Notebook on a nanobody against a DUF2249 domain-containing protein

The target was a DUF2249 domain-containing protein from Actinomycetes, possibly one domain of a longer chain. Everything said here about structure or binding was calculated; nothing was measured at the bench.

Target sequence: MNLPLVDASKGPSIPTLNASEIPHAVRHGAIHGALGTLNVGESMILIAPHDPLPLLKEVDQREESFTREYLKKEPKEVHIKFTRTA

Starting nanobody sequence: QVQLQESGGGLVQAGGSLRLSCAASGRIGSPVAMAWFRQTPGKEREFVAAIRIRTGRPLYADSVKGRLTISRGNAKNTVSLQMNVLKPDDTAVYYCAAIIRERDGKQTYWGQGTQVTVSS

Predicted starting complex, target first:
């Protein structure tokens, strides 16, 4: 039994990616890679130190559609849940 | 600003039907898609269905295929969710979401939710 089964949450856990933990040079690529793994109805959470407007513009250009749910939106800490809807 | 208003929720017996509606109002840019999500206490908000506004193409979560139908409504910027053969497990607050292309990019708007309760 390892962490994923009773893992961060028992049952389906939503992958969470903290932008501050990704080296700047590869940050947007890693986030886009994670978004690309989502099937319709699946979600991921992005944690960022600010509202990531440049990234959000890039996400807007993707062929997939995502809803955005701000789980936290504070001046120095933003949590965005993306759910693929198409 | 855009506001979403859900309607049509209520109490229904198992096996019954409900039709939910969601209307977007305000300064609406170019709608891309609208969707339904649902949430039960103690669980995360769950995707139910979405529809691309321009084409009318629907998409559904596997758990609701064959029982729920999303469609564009008769009024502009309106979608509906026809819910048939309802089960107690369908009890939830149903939220409408809209993805709207605006001058500064796409924005997601959420409604306040409408309660659906399915009694056995």
């Amino acid at each position: 039994m390892n962490l994923p089964l009773v893992d961060a949450s028992k049952g389906p856990s939503i992958p969470t990616l903290n932008a501050s933990e990704i080296p700047h040079a590869v940050r947007h690529g890693a986030i886009h890679g994670a978004l690309g793994t989502l099937n319709v109805g699946e979600s991921m959470i992005l944690i960022a130190p600010h509202d990531p407007l440049p990234l959000l513009k890039e996400v807007d250009q993707r062929e997939e559609s995502f809803t955005r749910e701000y789980l936290k939106k504070e001046p120095k800490e933003v949590h965005i849940k993306f759910t693929r809807t198409a | 600003q855009v506001q979403l208003q859900e309607s049509g929720g209520g109490l229904v017996q198992a096996g019954g039907s409900l039709r939910l509606s969601c209307a977007a109002s305000g300064r609406i840019g170019s709608p891309v898609a609208m969707a339904w999500f649902r949430q039960t206490p103690g669980k995360e908000r769950e995707f139910v269905a979405a529809i691309r506004i321009r084409t009318g193409r629907p998409l559904y979560a596997d758990s609701v295929k064959g029982r729920l139908t999303i469609s564009r409504g008769n009024a502009k910027n309106t979608v509906s969710l026809q819910m048939n053969v309802l089960k107690p497990d369908d009890t939830a607050v149903y939220y409408c979401a809209a993805i709207i292309r605006e001058r500064d990019g796409k924005q997601t708007y959420w409604g306040q939710g409408t309660q659906v309760t399915v009694s056995s």

Residues were numbered sequentially along each chain. The starting nanobody lay mainly against target strands, touching S65 to E69 and K81 to A86, with the helix residue D60 at one side. Much of the contact came from its framework. F37 sat against target T67, T83 and T85, F47 against V40, G41 and T85, and W110 against T67 and E69, with a side-chain H-bond to the backbone of R68. R45 formed a salt bridge with target E69 and a backbone H-bond to K81, while E44 rested on I14. In CDR2, A50 met T85 and L59 met V40 and A86. In CDR3, I99 covered T67, K106 and T108 engaged D60, T67 and R68. This was the first parent sequence.

Mutant 1. R52L/K106R changed one CDR2 and one CDR3 residue. In the parent sequence, R52 only brushed target E63, S65 and A86, while K106 made backbone H-bonds to D60 and R68 and lay against D60. The double mutant was predicted to bind more tightly, and it became the parent sequence. L52 now sat on A86, and R106 kept the earlier contacts and added an H-bond to S65. A plausible reason is that leucine suited the nonpolar alanine better than a charged side chain did, though the two mutations were not separated.

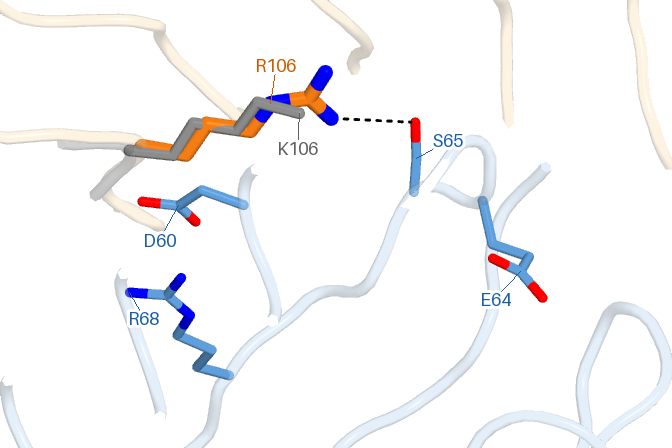
K106R, with the old side chain in gray, the new one in orange and target residues D60, E64, S65 and R68 in blue. Throughout, dashed lines are the polar contacts of just the one model drawn; the description keeps to bonds found in a majority of the models.

Mutant 2. L52W/T108W put tryptophan at two positions. L52 had rested on target A86; T108 had touched T67 and R68, and its side chain had made an H-bond to the R68 backbone. The mutant was predicted to bind far more weakly, and the parent sequence stayed. No reliable placement emerged, so new contacts could not be read. Tryptophan's bulk probably fitted poorly at one or both positions.

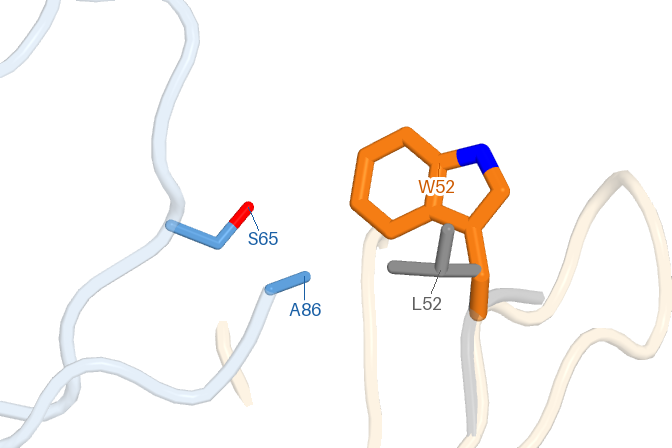
L52W laid onto the earlier design's pose, with target residues S65 and A86.

Mutant 3. L52G/R106P altered the same CDR2 position and the CDR3 arginine. L52 had covered target A86, while R106 had used its backbone to bond D60 and R68 and had also made an H-bond to S65. Predicted affinity was much lower, so the parent sequence was kept. The model gave no dependable pose. Glycine offers no side chain to cover A86, and proline is restricted in backbone hydrogen bonding; either could have contributed.

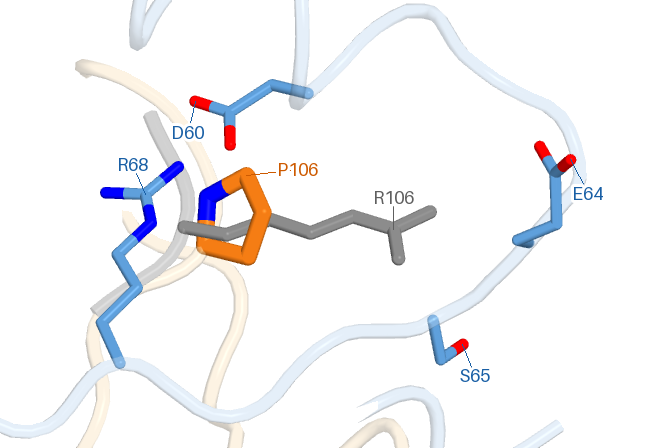
R106P laid onto the earlier design's pose, with target residues D60, E64, S65 and R68.

Mutant 4. I99S/R106V changed two CDR3 residues. I99 had sat against target S65, F66 and T67, and R106 had held D60, R68 and S65 as before. The mutant scored far below the parent sequence, which was retained. Its placement was too uncertain to yield contacts. The likely cost was a swap of character at both positions: a small polar residue replaced a greasy one, and a nonpolar residue replaced a charged one.

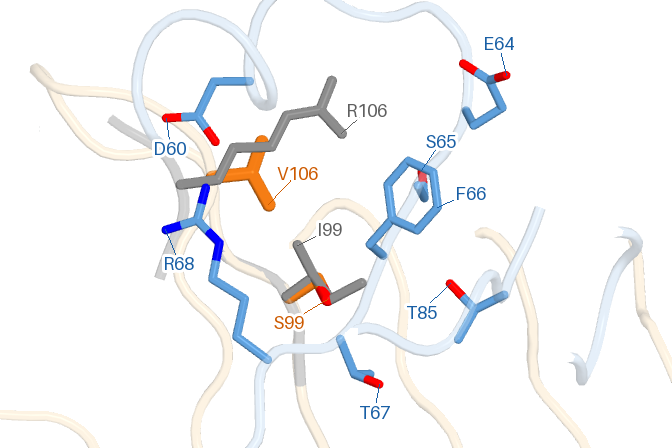
R106V and I99S laid onto the earlier design's pose, with target residues D60, E64, S65, F66, T67, R68 and T85.

Mutant 5. V32S/R106L paired a CDR1 mutation with another at the CDR3 arginine. V32 had only grazed target S65, whereas R106 had bonded D60, R68 and S65. The predicted effect was strongly negative, and the parent sequence did not change. Again the pose could not be trusted. Leucine has neither the charge nor the hydrogen-bonding side chain of arginine, which may have mattered, but V32S was present too.

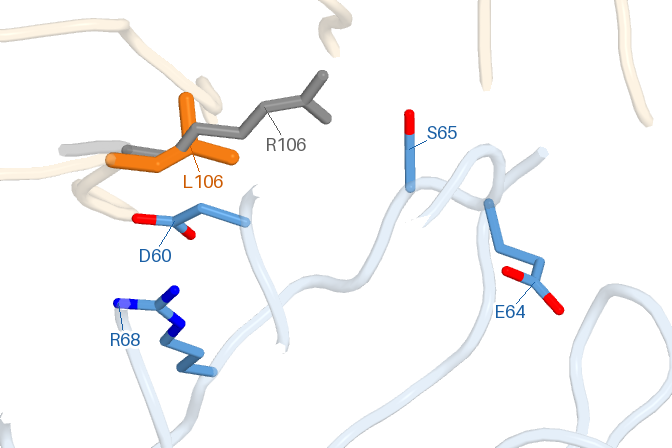
R106L laid onto the earlier design's pose, with target residues D60, E64, S65 and R68.

Mutant 6. S30T/P58A altered one residue in CDR1 and one in CDR2. Neither S30 nor P58 had a steady contact with the target. The mutant scored above the parent sequence and replaced it. T30 and A58 made no steady contact either, so the interface did not explain the predicted gain, nor did it show which mutation mattered.

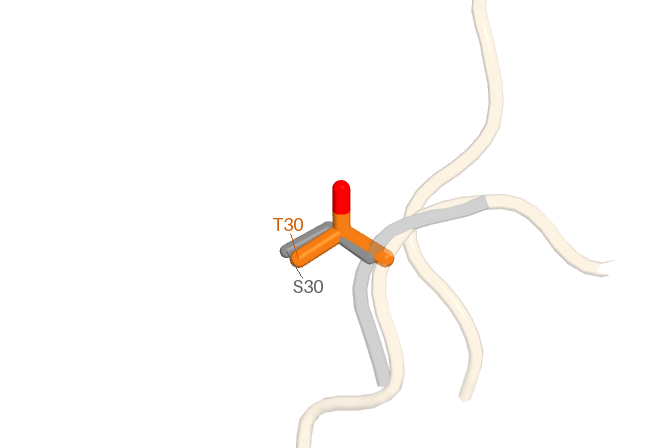
S30T, with no target residue close enough to be drawn.

Mutant 7. L59I/R106K made two conservative swaps. L59 had rested on target V40 and A86; R106 had made backbone H-bonds to D60 and R68 and lain against D60. Binding was predicted to be much weaker, and the parent sequence remained in place. I59 kept V40 but lost A86, while K106 kept all the contacts just listed for R106. Isoleucine's different branching may have cost the A86 contact, but that small loss did not account for so large a drop.

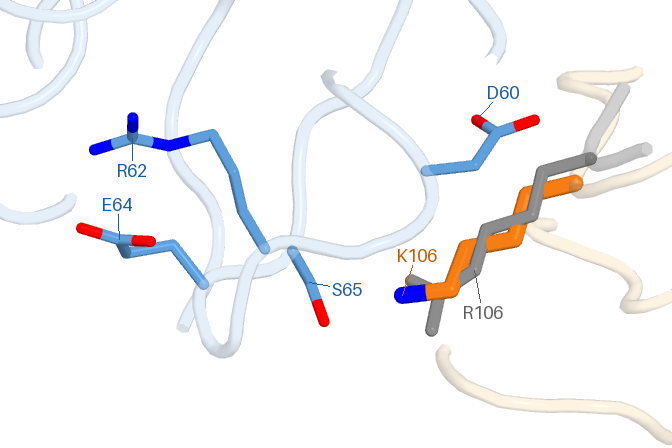
R106K, with target residues D60, R62, E64 and S65.

Mutant 8. L52R/Q107E returned arginine to position 52 and placed a negative charge at 107. L52 had sat on target A86, and Q107 had made no steady contact. The mutant was predicted to weaken binding, by a plain margin rather than a large one, and was not carried forward. R52 still reached A86 and gained an H-bond to S65, while E107 touched nothing steadily. The contacts therefore did not explain the loss.

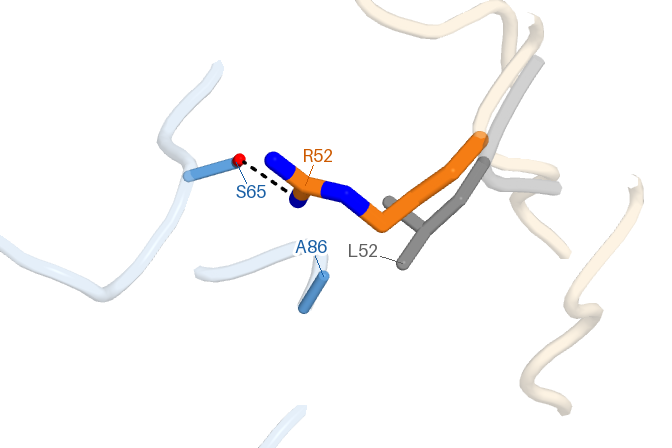
L52R, with target residues S65 and A86.

Mutant 9. R106K/T108S changed two neighbouring CDR3 contacts. R106 had bonded target D60 and R68 through its backbone, and T108 had touched T67 and R68 while its side chain bonded the R68 backbone. Predicted affinity fell a long way, and the parent sequence held. K106 kept a backbone H-bond with D60 and gained side-chain H-bonds to S65 and to the backbone of R62, E63 and E64, but lost its bond to R68. S108 kept its H-bond but no longer lay against R68. Q107 gained H-bonds to D60 and R68, and I99 a contact with S65. Elsewhere, E44 lost I14, F47 lost T85 and L59 lost A86. Serine's smaller side chain may have given less cover; the new polar bonds evidently did not compensate in the prediction.

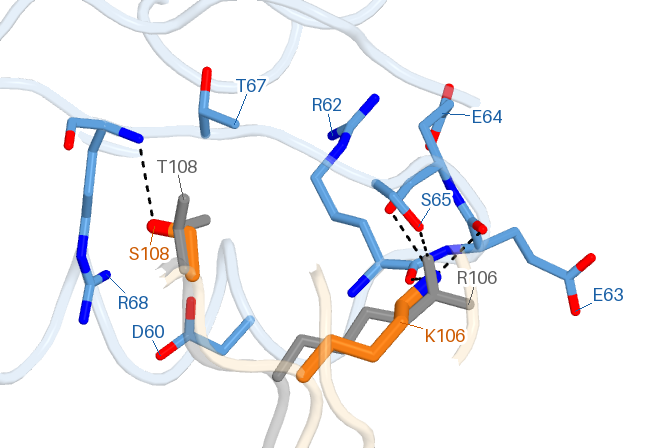
R106K and T108S, with the old binder laid onto the new pose and target residues D60, R62, E63, E64, S65, T67 and R68.

Mutant 10. L59M/T108F modified CDR2 and CDR3 together. L59 had rested on target V40 and A86, and T108 on T67 and R68, with its side-chain H-bond to the R68 backbone. The mutant was predicted to bind far more weakly than the parent sequence, which was kept. No trustworthy pose was obtained. Phenylalanine is larger than threonine and cannot make a side-chain hydroxyl H-bond, a likely handicap, though L59M may have contributed.

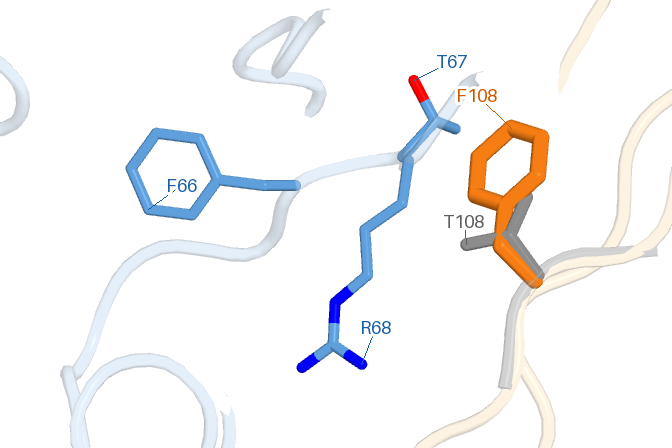
T108F laid onto the earlier design's pose, with target residues F66, T67 and R68.

Mutant 11. D104E/R106F altered two CDR3 residues. D104 had only skimmed target K57; R106 had made its backbone H-bonds to D60 and R68 and lain against D60. The mutant scored far below the parent sequence, which stayed. The nanobody had moved to a different pose. There F106 sat against target P15, L17, A34 and M44, with a backbone H-bond to T16, and E104 lightly touched S13, I14, P15 and T16. Phenylalanine, being nonpolar, may have favoured that greasier surface.

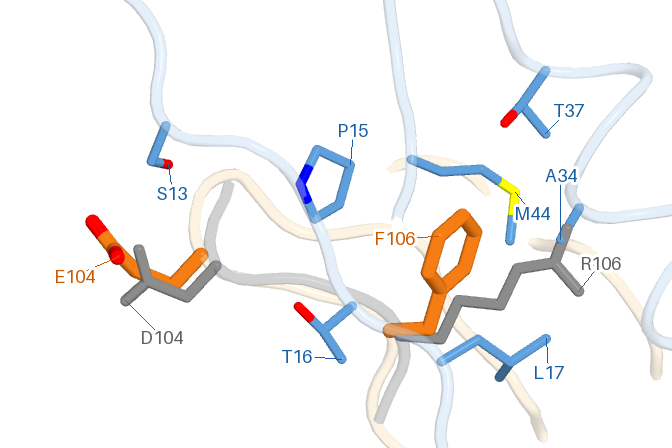
R106F and D104E, with the old binder laid onto the new pose and target residues S13, P15, T16, L17, A34, T37 and M44.

Mutant 12. L59F/R106Q enlarged the CDR2 leucine and removed the charge at 106. L59 had covered target V40 and A86, and R106 had held D60 and R68. The predicted effect was heavily negative, leaving the parent sequence as it was. The pose shifted again: F59 now lay on target L17, I22 and A30, and Q106 came only lightly near P23. Phenylalanine's greater size may have disfavoured the original site, but the two mutations could not be told apart.

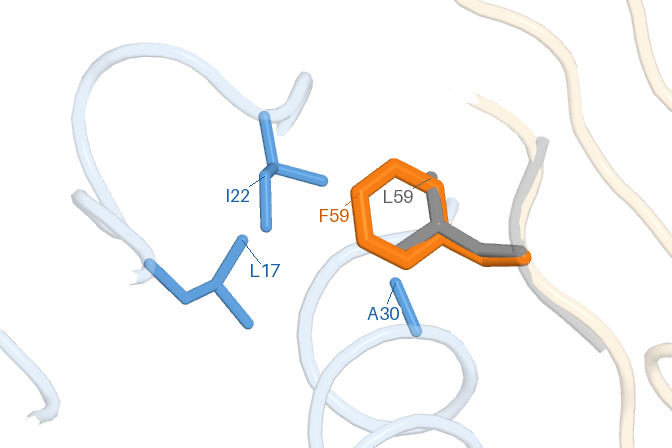
L59F, with the old binder laid onto the new pose and target residues L17, I22 and A30.

Mutant 13. A33V/R54A changed one residue in CDR1 and one in CDR2. Neither A33 nor R54 had made a steady contact with the target. Binding was predicted to be stronger, and this mutant became the parent sequence. V33 lightly touched target S65 and T85, while A54 still made no steady contact. Nearby, I99 gained S65 and R106 an H-bond to S65. Valine's larger nonpolar side chain may have filled space a little better, but R54A was not tested apart from it.

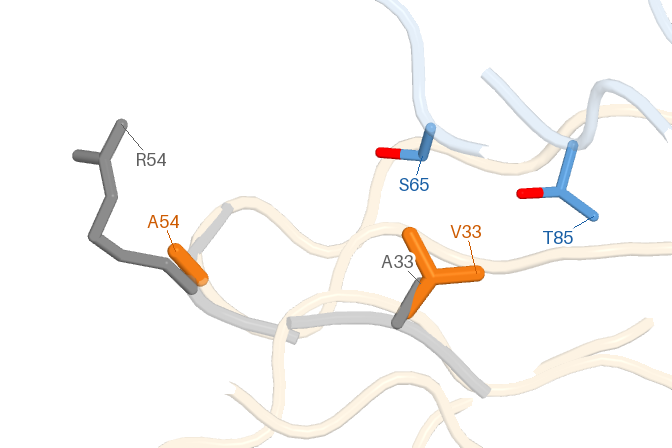
A33V and R54A, with target residues S65 and T85.

Mutant 14. I53W/Q107E altered two residues, in CDR2 and CDR3, that had no steady contact with the target. Predicted affinity was essentially unchanged, and the parent sequence was kept. W53 and E107 also made no steady contact, which fits the flat result.

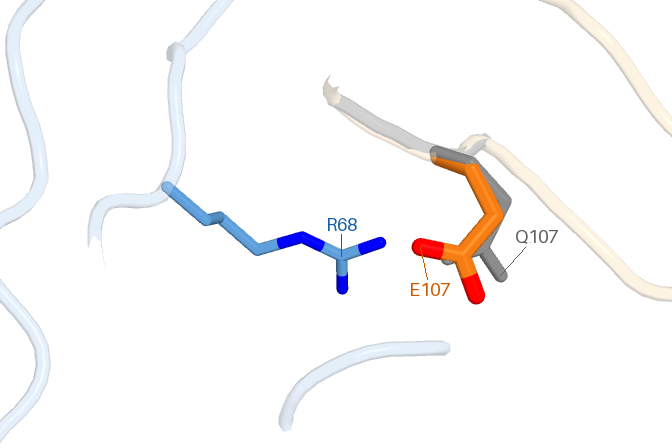
Q107E, with target residue R68.

Mutant 15. V32I/Q107E combined a slightly larger CDR1 side chain with the same mutation at 107. V32 had just reached target S65, and Q107 had touched nothing steadily. The mutant scored level with the parent sequence, which stayed. I32 grazed S65 as V32 had, and E107 remained without a steady contact. R106 lost its H-bond to S65, with no visible penalty in the prediction.

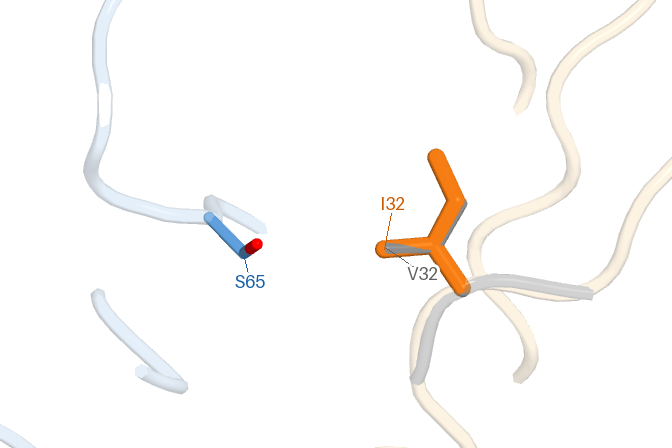
V32I, with target residue S65.

Mutant 16. L59F/T108W placed aromatic residues at two contact positions. L59 had rested on target A86; T108 had touched T67 and R68 and bonded the R68 backbone through its side chain. Predicted binding was far weaker, and the parent sequence was not replaced. No credible pose was found. Both new side chains were much bulkier than the old ones, which probably made the existing fit hard to keep.

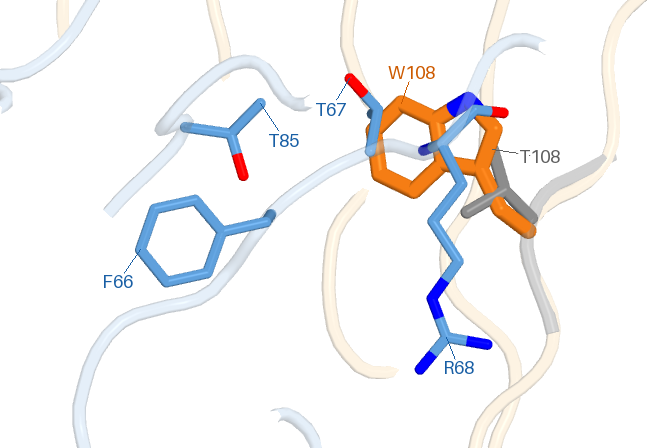
T108W laid onto the earlier design's pose, with target residues F66, T67, R68 and T85.

The best design overall was therefore mutant 13, carrying S30T, A33V, R52L, R54A, P58A and K106R. It was predicted to bind far more tightly than the starting nanobody, with a confidently modelled interface.

Final nanobody sequence: QVQLQESGGGLVQAGGSLRLSCAASGRIGTPVVMAWFRQTPGKEREFVAAILIATGRALYADSVKGRLTISRGNAKNTVSLQMNVLKPDDTAVYYCAAIIRERDGRQTYWGQGTQVTVSS

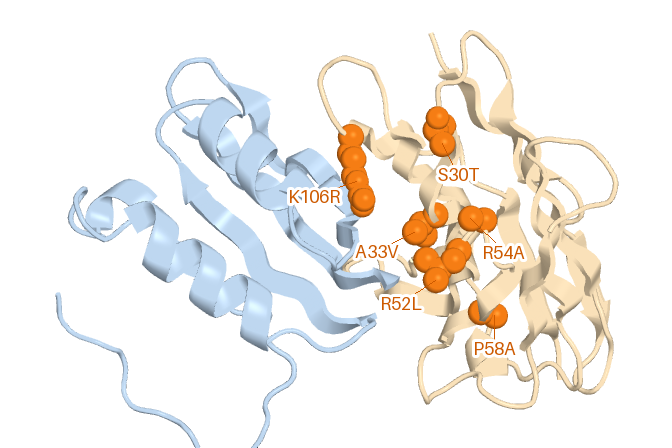
The whole final complex, with the target in pale blue, the binder in pale orange and the side chains that differ from the start as orange spheres.

What this target wanted from a binder, as far as the predictions went, was a mixed surface of nonpolar, polar and charged contacts. In the final model, framework residues F37, F47 and W110 supplied aromatic cover over the target strands, R45 paired with E69, and E44 paired with K81. None of these was mutated, so their importance was inferred from contacts alone.

In CDR3, the predictions favored threonine at 108, small enough to fit and able to bond the R68 backbone. Serine, phenylalanine and tryptophan there all came with large losses, always beside a second mutation. Arginine was favored at 106, where the backbone met D60 and R68 and the side chain could reach S65. Lysine, glutamine, proline and nonpolar replacements all appeared in much weaker mutants, again never alone. The S65 bond itself seemed dispensable. A nonpolar residue at 99 matched the contacts, and serine there appeared in one poor mutant.

In CDR2, leucine was favored at 52 and 59, both near A86. Glycine and tryptophan at 52 accompanied large losses, and arginine a smaller one; isoleucine, methionine and phenylalanine at 59 all accompanied large losses. Valine at 33 came with a gain, shared with R54A. Positions 53 and 107 looked tolerant, since I53W/Q107E and V32I/Q107E changed little. The predictions thus advised against bulky aromatics at 52, 59 and 108, and against giving up arginine at 106. They also suggested that residues outside the contact surface deserved testing, because S30T/P58A helped without touching the target.